Engineer: The binder covers a lysine-rich surface near the N-terminus of the cell-cycle regulation HIT-like protein from Candidatus Kinetoplastibacterium, made of a helix, a loop and the edge of a strand.

The target sequence is MNDDCIFCKIIKKDLPAKIVFEDKEFIVFCDKNPIAKLHLLLVTRTHIESLQNISNNDSEWLGRMISIIPKLAIDNGCKDGFRIVSNAGINSGQEVPHLHFHILGGRDLHRKML

The starting antibody Fv is VH: QVQLQQSGPGLVKPSGTLSLTCAVSGASISRKHGWSWVRQSPGRGLEWIGGIFFRGITAYSPSLKSRVTMSVDQPKNQFSLHLTSVTAADTAVYYCARFREDESYWGQGTLVTVSS VL: DIQLTQSPSSLSVSVGDRVTITCRASQAIGINLAWYQQKPGKAPKLLLYAADELQSGVPSRFSGSGSGTDFTLTISSLQPEDFATYYCQHANWGFFFGGGTKVEIK

Computed backbone of the complex, before any changes:
């Protein structure tokens, strides 16, 4: 755990959040400044800075991480589509250096990014 | 070891303000952790009132938000609860507490009676 | 809002009995559930967190199970000091408690 990381604080319950799901490896909560009707953050409970810090040894838990996204999105009203974003490193605009995926959905998400 | 010691009056008149203070020892109120107030009455059970969290962010129970303020006195290592416009329904045992995922610390409790 | 419903609201038991208390969440919360014990005149005490993780110093006769919406606290062989009220709790923009289960010793 990193004592100054806001996601570590949410995991330890030292900072409030609207928590949607958690298990032994991951926690999911609402973004406080959403940019879509659904904006969830899927966060590793272990402090890992970004996908830049991942190796082949992480493939199993990364698979589990990705696997929970579709159910979360569907259960929160986004069966017709959702977007997943992970910003890795300073040039991507990553603001919180703790590995997370944004899960974005809703009708206002209609336009392409690429 | 973290210890929480409560102080404040146990009797408050209707329409008045309930004020309680929690003194912390064994840890610093450094705005790095969450510090909460909880109350308990026979009709409501345990009810979280609100707290002061990391970087001084406050959160209050929606049902009490309009009447609640909380503050930290960092030099005295204390945090306080103020609940305004009290009625008999606010009679309860009040606890200060620190919640973490794998730990909790509680004050000794203060019975506050709202009565003329 | 997520509501926690405990059952039973109370029970009378004998020393040595196996005690089971349930907590149901109104929607899935994963393992985001803690159990507290409160004895008369005292503050609540954390017993379990993350549904099944035993807090340090808590006797091994206490155990927890469940995930999603249905959770159980079990006392394998009730002792006289286990007379208390038990609460489940989850965190979601604050901290929310179930209504409690009073365990009375016959």
């Amino acid at each position: 755990m990193n004592d100054d990381c806001i996601f570590c604080k949410i995991i330890k319950k030292d900072l409030p959040a609207k928590i949607v799901f958690e298990d032994k490896e991951f926690i999911v909560f609402c973004d406080k400044n959403p940019i879509a009707k659904l904006h969830l953050l899927l966060v590793t409970r272990t402090h890992i800075e970004s996908l830049q810090n991942i190796s082949n040894n992480d493939s199993e838990w990364l698979g589990r991480m990705i696997s929970i996204i579709p159910k979360l999105a569907i259960d929160n009203g986004c069966k017709d589509g959702f977007r997943i974003v992970s910003n890795a490193g300073i040039n991507s605009g990553q603001e919180v250096p703790h590995l997370h995926f944004h899960i974005l959905g809703g009708r206002d998400l209609h336009r392409k990014m690429l | 070891q973290v210890q929480l010691q409560q102080s404040g009056p146990g009797l408050v008149k209707p329409s008045g303000t309930l004020s309680l203070t929690c003194a912390v020892s064994g840890a610093s109120i450094s705005r790095k952790h969450g510090w909460s107030w909880v109350r308990q009455s026979p009709g409501r059970g345990l009810e979280w009132i609100g707290g002061i969290f990391f970087r001084g962010i406050t959160a209050y129970s929606p049902s009490l938000k309009s009447r609640v303020t909380m503050s930290v006195d960092q030099p005295k290592n204390q945090f306080s609860l103020h609940l305004t416009s009290v009625t008999a329904a606010d009679t309860a045992v009040y606890y200060c507490a620190r919640f973490r995922e794998d730990e909790s610390y509680w004050g000794q409790g203060t019975l506050v009676t709202v009565s003329s | 809002d997520i509501q926690l419903t405990q059952s039973p609201s109370s029970l009378s038991v004998s020393v040595g009995d196996r005690v089971t208390i349930t907590c149901r969440a109104s929607q899935a919360i994963g393992i985001n559930l803690a159990w507290y014990q409160q004895k008369p005149g005292k503050a609540p005490k954390l017993l379990l967190y993350a549904a099944d993780e035993l807090q340090s110093g808590v006797p091994s006769r206490f155990s927890g199970s469940g995930s999603g919406t249905d959770f159980t606290l079990t006392i394998s062989s009730l002792q006289p000091e286990d007379f208390a009220t038990y609460y489940c709790q989850h965190a979601n923009w604050g901290f929310f408690f179930g209504g409690g289960t009073k365990v009375e010793i016959k």

Analyst: All structures and changes in binding here are computed, and none is measured. Numbering runs sequentially along each chain. The heavy chain mostly meets target K9 through P16, and the light chain target K13 through K24.

Engineer: How does the first step, heavy-chain F99->Q / light-chain F95->L, rank against the starting design?

Analyst: Far below it in predicted binding. Heavy-chain F99 only grazes target K13 and D14, while light-chain F95 rests against K13. The variant has no reliable pose. Either ring may support the site around that lysine, but the pair cannot be separated.

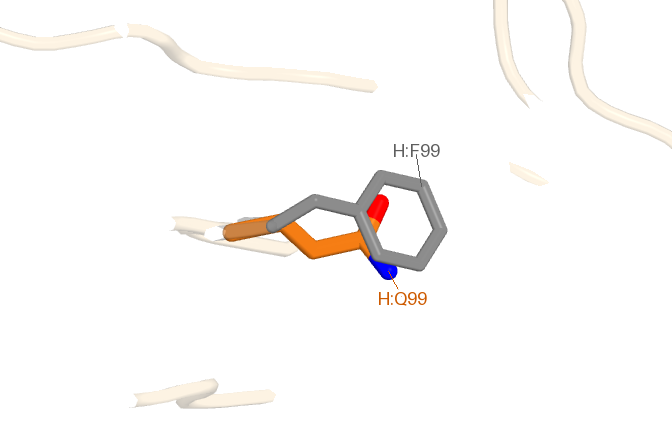
Heavy-chain F99->Q, with the old side chain gray and the new one orange; target residues, blue in these close-ups, are too distant to be drawn. Here and below, any dashes link polar atoms that lie close in one sampled model; the description keeps to bonds found in a majority of the models.

Engineer: Does heavy-chain K32->Y / R100->K push affinity up or down?

Analyst: Sharply down, by prediction. Heavy-chain K32 makes a backbone hydrogen bond to target K9, and R100 forms a salt bridge with target D14. Lysine keeps the charge at position 100, yet the complex cannot be placed with confidence, and either mutation could be responsible.

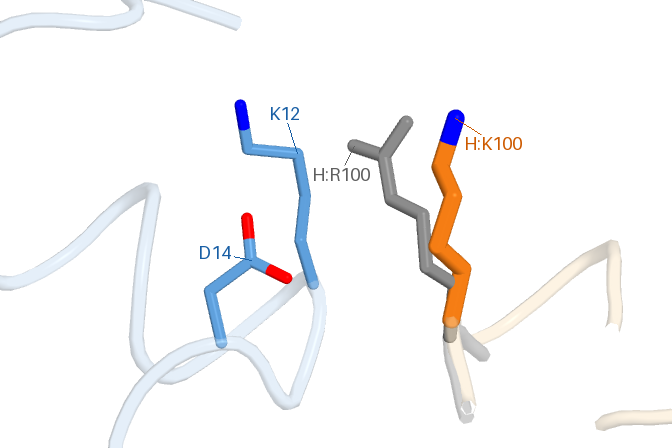
Heavy-chain R100->K with target K12 and D14.

Engineer: Where does heavy-chain R100->K / light-chain I31->S land?

Analyst: Far below the current lead, still the starting design, in modelled binding. Besides changing the partner of target D14, it shrinks light-chain I31, which lies along target E22, D23 and K24 and bonds backbone to backbone with E22. Serine offers much less nonpolar surface, but with no dependable pose and both mutations present, the cause stays open.

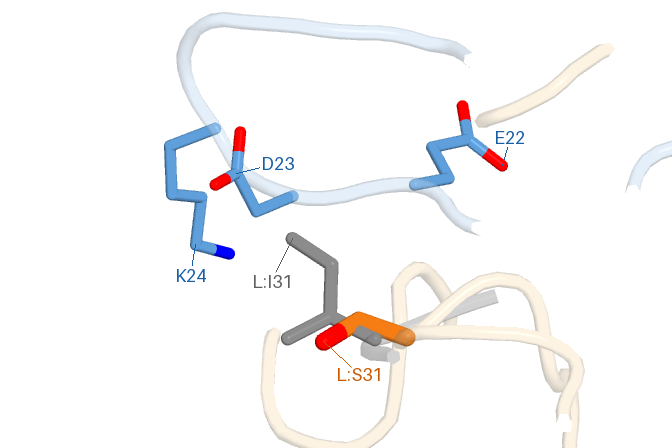
Light-chain I31->S with target E22, D23 and K24.

Engineer: How should light-chain N32->R be ranked?

Analyst: About level with the lead in predicted binding, so it is not kept. The asparagine simply touches target E22. Arginine forms a salt bridge with it, reaches target K13 and I19, and hydrogen-bonds to the backbone of target I10. However, it nears the like charge of target R45, and heavy-chain R100 loses its bridge to D14. The gains and costs may cancel.

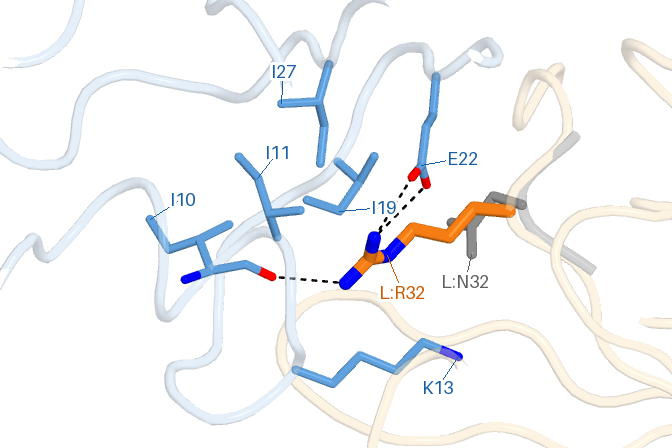
Light-chain N32->R with target residues including I10, K13, I19 and E22.

Engineer: Which way does light-chain N32->D move affinity?

Analyst: Steeply down, the prediction says. Aspartate gains a salt bridge with target K13 but puts a negative charge against target E22. Since neutral and positive side chains both fare better here, that repulsion is the likely cost.

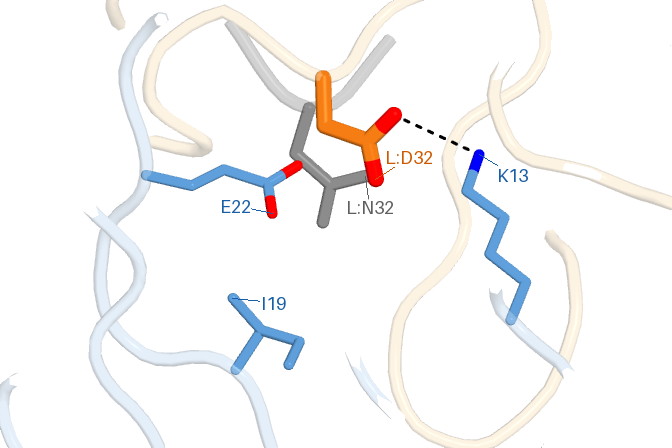
Light-chain N32->D with target K13, I19 and E22.

Engineer: Where does light-chain I31->T fall relative to the lead?

Analyst: Far below it computationally, with no trustworthy pose. Threonine is branched like isoleucine, but smaller and polar. This lone mutation suggests that the nonpolar bulk against target E22 through K24 matters, and serine would lack it too.

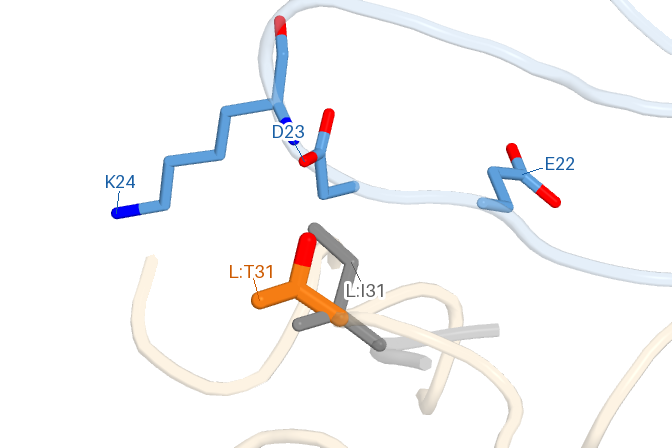
Light-chain I31->T with target E22, D23 and K24.

Engineer: How does heavy-chain F53->Y rank?

Analyst: Below the lead in predicted binding. Both rings lie against target D14, L15 and P16. Heavy-chain I57 gains contact with P16, but heavy-chain E101 loses packing with target K12, light-chain I31 with E22, and light-chain W93 with P16. The added hydroxyl may nudge the whole binder out of its fit.

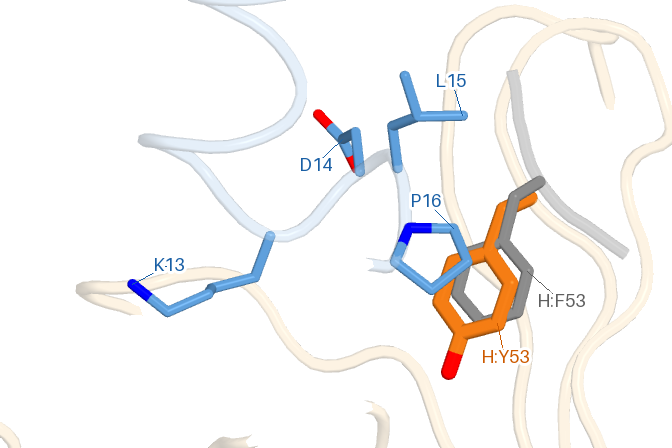
Heavy-chain F53->Y with target K13, D14, L15 and P16.

Engineer: What is your view of heavy-chain K32->Y / light-chain D52->E, up or down?

Analyst: Computed affinity goes a long way down. Light-chain E52 keeps the salt bridge with target K24 and adds packing there. Heavy-chain Y32 loses the bond to target K9 and finds no stable partner. Heavy-chain H33 also loses its hydrogen bond to target D14, while F54 and I57 slip from target D4 and L15. The contacts point toward the tyrosine, though this pair cannot prove it.

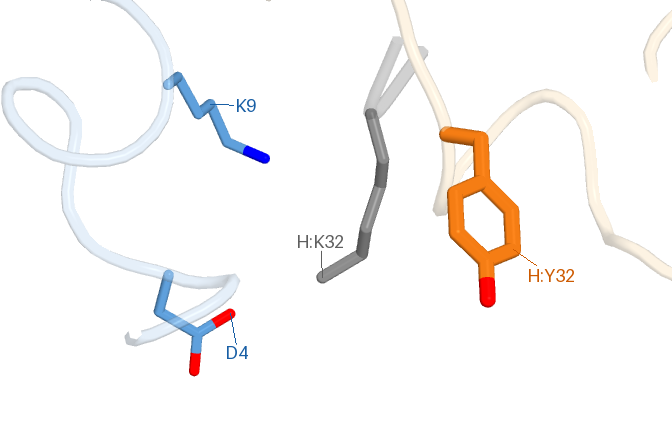
Heavy-chain K32->Y with target D4 and K9.

Engineer: Where does heavy-chain F99->Y land?

Analyst: Far below the lead, as modelled. The phenylalanine brushes target K13 and D14, the tyrosine brushes only K13, and light-chain F95 loses its hold on that lysine. Such small changes hardly explain the drop. Perhaps F99 shapes the binder's own loops in a spot that does not suit a polar group.

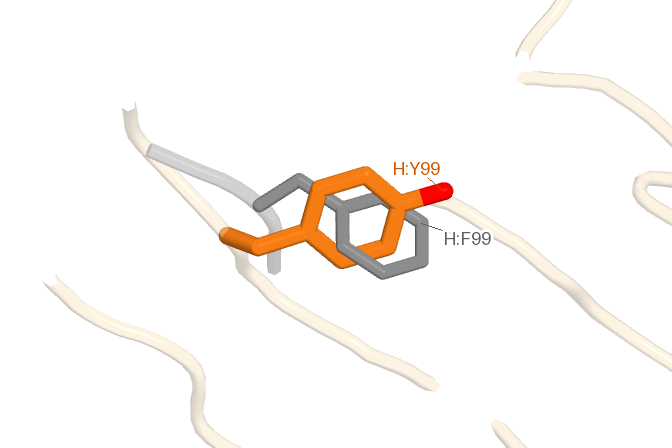
Heavy-chain F99->Y, with no target residue near enough to be drawn.

Engineer: How would you rank heavy-chain E101->F / light-chain N92->M?

Analyst: Far beneath the lead in predicted binding. Heavy-chain E101 lies against target K12, shares a backbone hydrogen bond with it, and bridges to target R45, though it sits near the like charge of E22. Light-chain N92 touches target K18 and hydrogen-bonds to the backbone of I19. With both made nonpolar, no credible pose emerges, and neither can be singled out.

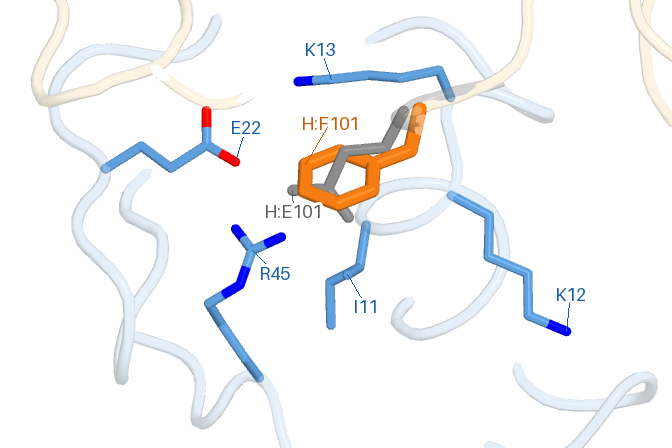
Heavy-chain E101->F with target I11, K12, K13, E22 and R45.

Engineer: Does heavy-chain G34->K raise or lower affinity?

Analyst: It is expected to lower it greatly. The glycine just skims target D14, so lysine might seem a natural partner, but the variant yields no firm pose. There may be no room for a long side chain, or the loop may need glycine's backbone freedom.

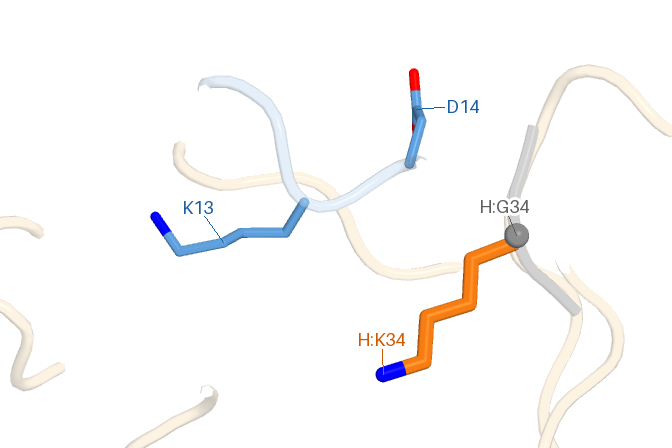
Heavy-chain G34->K with target K13 and D14.

Engineer: Where does heavy-chain R100->G / E101->L end up?

Analyst: Above the lead in predicted binding, so both mutations carry forward. The salt bridges to target D14 and R45 go, as do the hydrogen bond and packing between heavy-chain H33 and D14. G100 only skims target K12 through D14. L101 keeps the backbone bond to K12, lies against both K12 and K13, and brings no negative charge near target E22. Leucine plausibly suits the lysines' hydrocarbon stems, and glycine may let the loop settle, but the credit belongs to the pair.

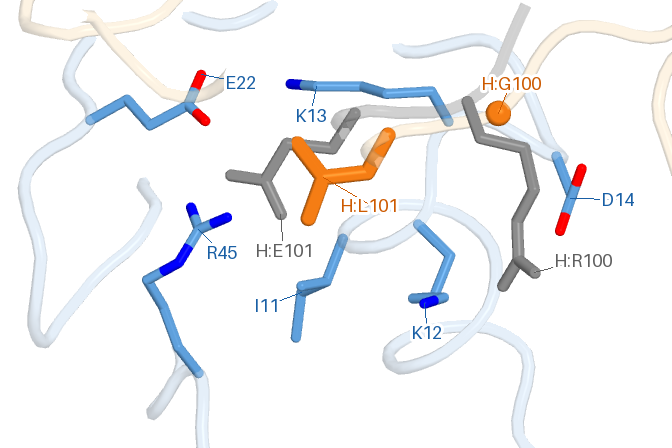
Heavy-chain R100->G / E101->L with target I11, K12, K13, D14, E22 and R45.

Engineer: How does light-chain A91->W rank against this new lead?

Analyst: Roughly level by prediction, and it is not adopted. Alanine touches target K13, and tryptophan extends that to L15 and P16. Heavy-chain H33 regains target D14, and light-chain N32 hydrogen-bonds to E22. But heavy-chain L101 loses its packing with K12 and K13, and heavy-chain K32 with D3. The large ring seems to trade contacts without improving the fit.

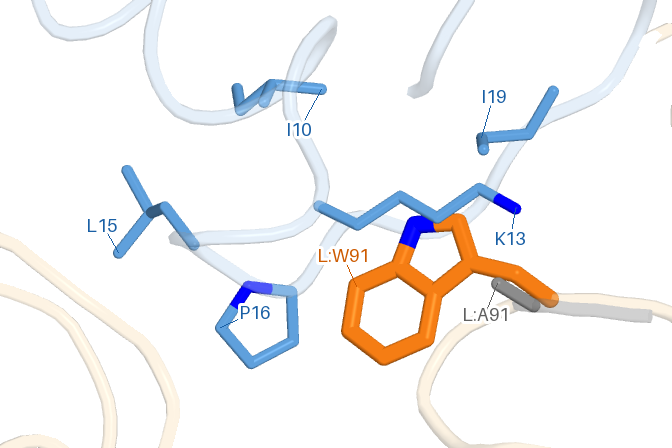
Light-chain A91->W with target I10, K13, L15, P16 and I19.

Engineer: Does heavy-chain K32->Y alone send affinity up or down?

Analyst: Far down in the model. In the current lead, this lysine touches and forms a salt bridge with target D3, besides its backbone bond to K9. Tyrosine holds none of these. Heavy-chain F54 loses target D4 and I6, and G34 its backbone bond to D14, although H33 and R98 gain contact with D14. The lysine appears to anchor the target's acidic N-terminus, and its loss may also account for the earlier pairs containing this mutation.

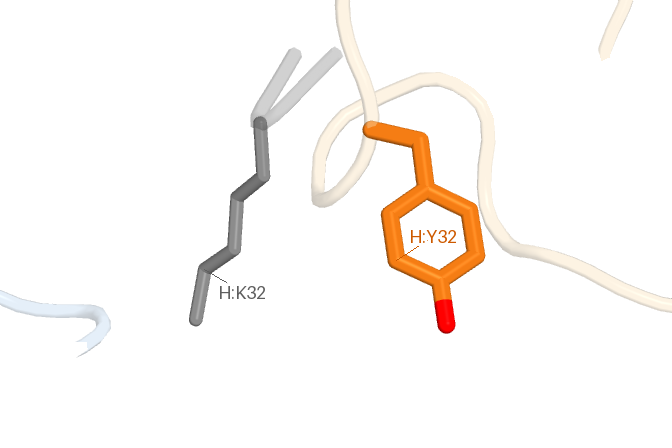
Heavy-chain K32->Y, with the old binder laid onto the new pose and no target residue close enough to be drawn.

Engineer: Where does light-chain N92->Y land?

Analyst: Below the lead in computed binding. Tyrosine lies against target K18 and I19 but gives up the asparagine's hydrogen bond to the I19 backbone. An exposed backbone group probably gains more from a well-placed amide than from extra bulk.

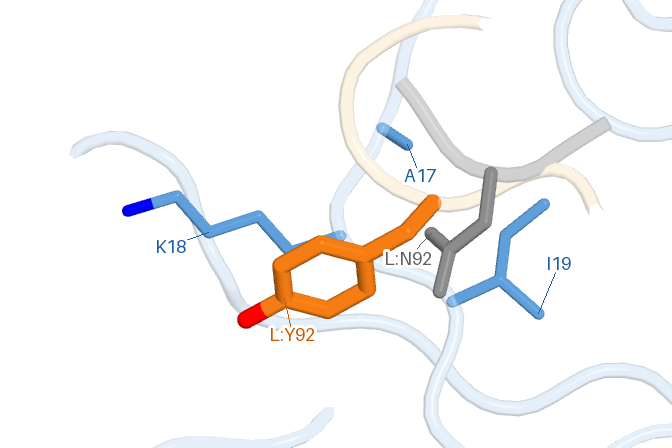
Light-chain N92->Y with target A17, K18 and I19.

Engineer: How should heavy-chain G100->H / light-chain E53->L be ranked?

Analyst: Lower than the lead, by prediction. Histidine gains packing with target K12, but heavy-chain D102 loses its salt bridge there, and L101 loses contact with K13, while R98 picks up target D14. Light-chain L53 still touches target K24 but cannot pair with its charge. Crowding in the heavy-chain loop or that missing charge could explain it.

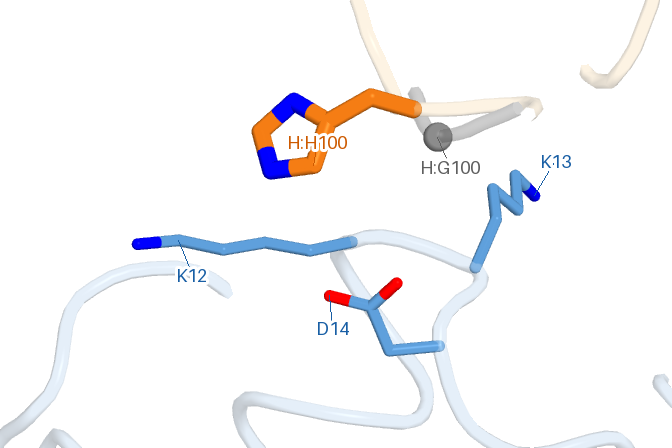
Heavy-chain G100->H with target K12, K13 and D14.

Engineer: Which way does light-chain W93->E push affinity?

Analyst: Up, according to the prediction, and it joins the lead. Tryptophan lies against target P16 and A17. Glutamate gives that up, keeps the backbone hydrogen bond with A17, and settles against target K18, while light-chain N92 gains contact with I19. An acid may suit this lysine-rich edge, although no salt bridge with K18 appears.

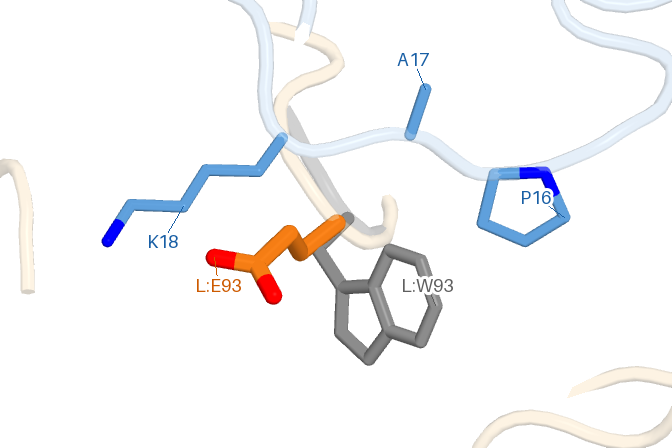
Light-chain W93->E with target P16, A17 and K18.

Engineer: And where does heavy-chain H33->E land?

Analyst: On a par with the lead in modelled binding, so histidine stays. It now only grazes target D14, whereas glutamate sits against it. Heavy-chain R98 gains a bridge to D14 and the like charge of E103 no longer lies close, but D102 loses its bridge to target K12. These shifts may offset each other.

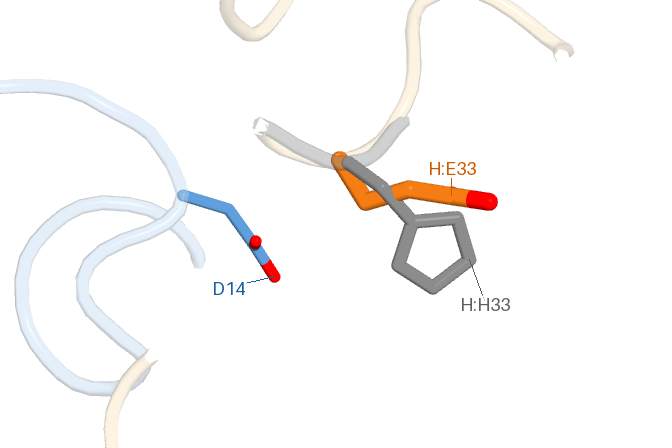
Heavy-chain H33->E with target D14.

Engineer: Which design is best overall?

Analyst: The one carrying heavy-chain R100->G / E101->L and light-chain W93->E. It is predicted to bind far better than the start, with a confidently modelled interface.

Its sequence is VH: QVQLQQSGPGLVKPSGTLSLTCAVSGASISRKHGWSWVRQSPGRGLEWIGGIFFRGITAYSPSLKSRVTMSVDQPKNQFSLHLTSVTAADTAVYYCARFGLDESYWGQGTLVTVSS VL: DIQLTQSPSSLSVSVGDRVTITCRASQAIGINLAWYQQKPGKAPKLLLYAADELQSGVPSRFSGSGSGTDFTLTISSLQPEDFATYYCQHANEGFFFGGGTKVEIK

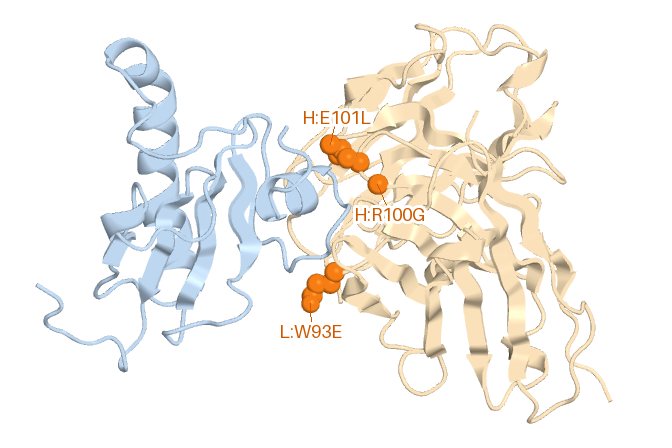
The final complex, with the target pale blue, the binder pale orange and the side chains that differ from the start as orange spheres.

Engineer: What does this target want from a binder?

Analyst: On the heavy chain, the predictions favor lysine at 32 beside target D3 and D4, and glycine at 34 by D14. They favor phenylalanine over tyrosine at 53 and 99, and the G100 and L101 pair along target K12 and K13. Heavy-chain F54 covers target D4, I6, K9 and L15, and D102 pairs with K12, though neither is varied.

On the light chain, they favor isoleucine at 31 along target E22 through K24, asparagine at 92 for the I19 backbone, and glutamate at 93 beside K18. The acids at 52 and 53 pair with target K24, and F95 rests against K13, though none of these is changed alone.

They disfavor an acid at light-chain 32 next to target E22, a small polar residue at light-chain 31, tyrosine at heavy-chain 32 and lysine at heavy-chain 34. Extra bulk or a new salt bridge is not enough to improve predicted binding, and seems easily cancelled when nearby contacts are disturbed.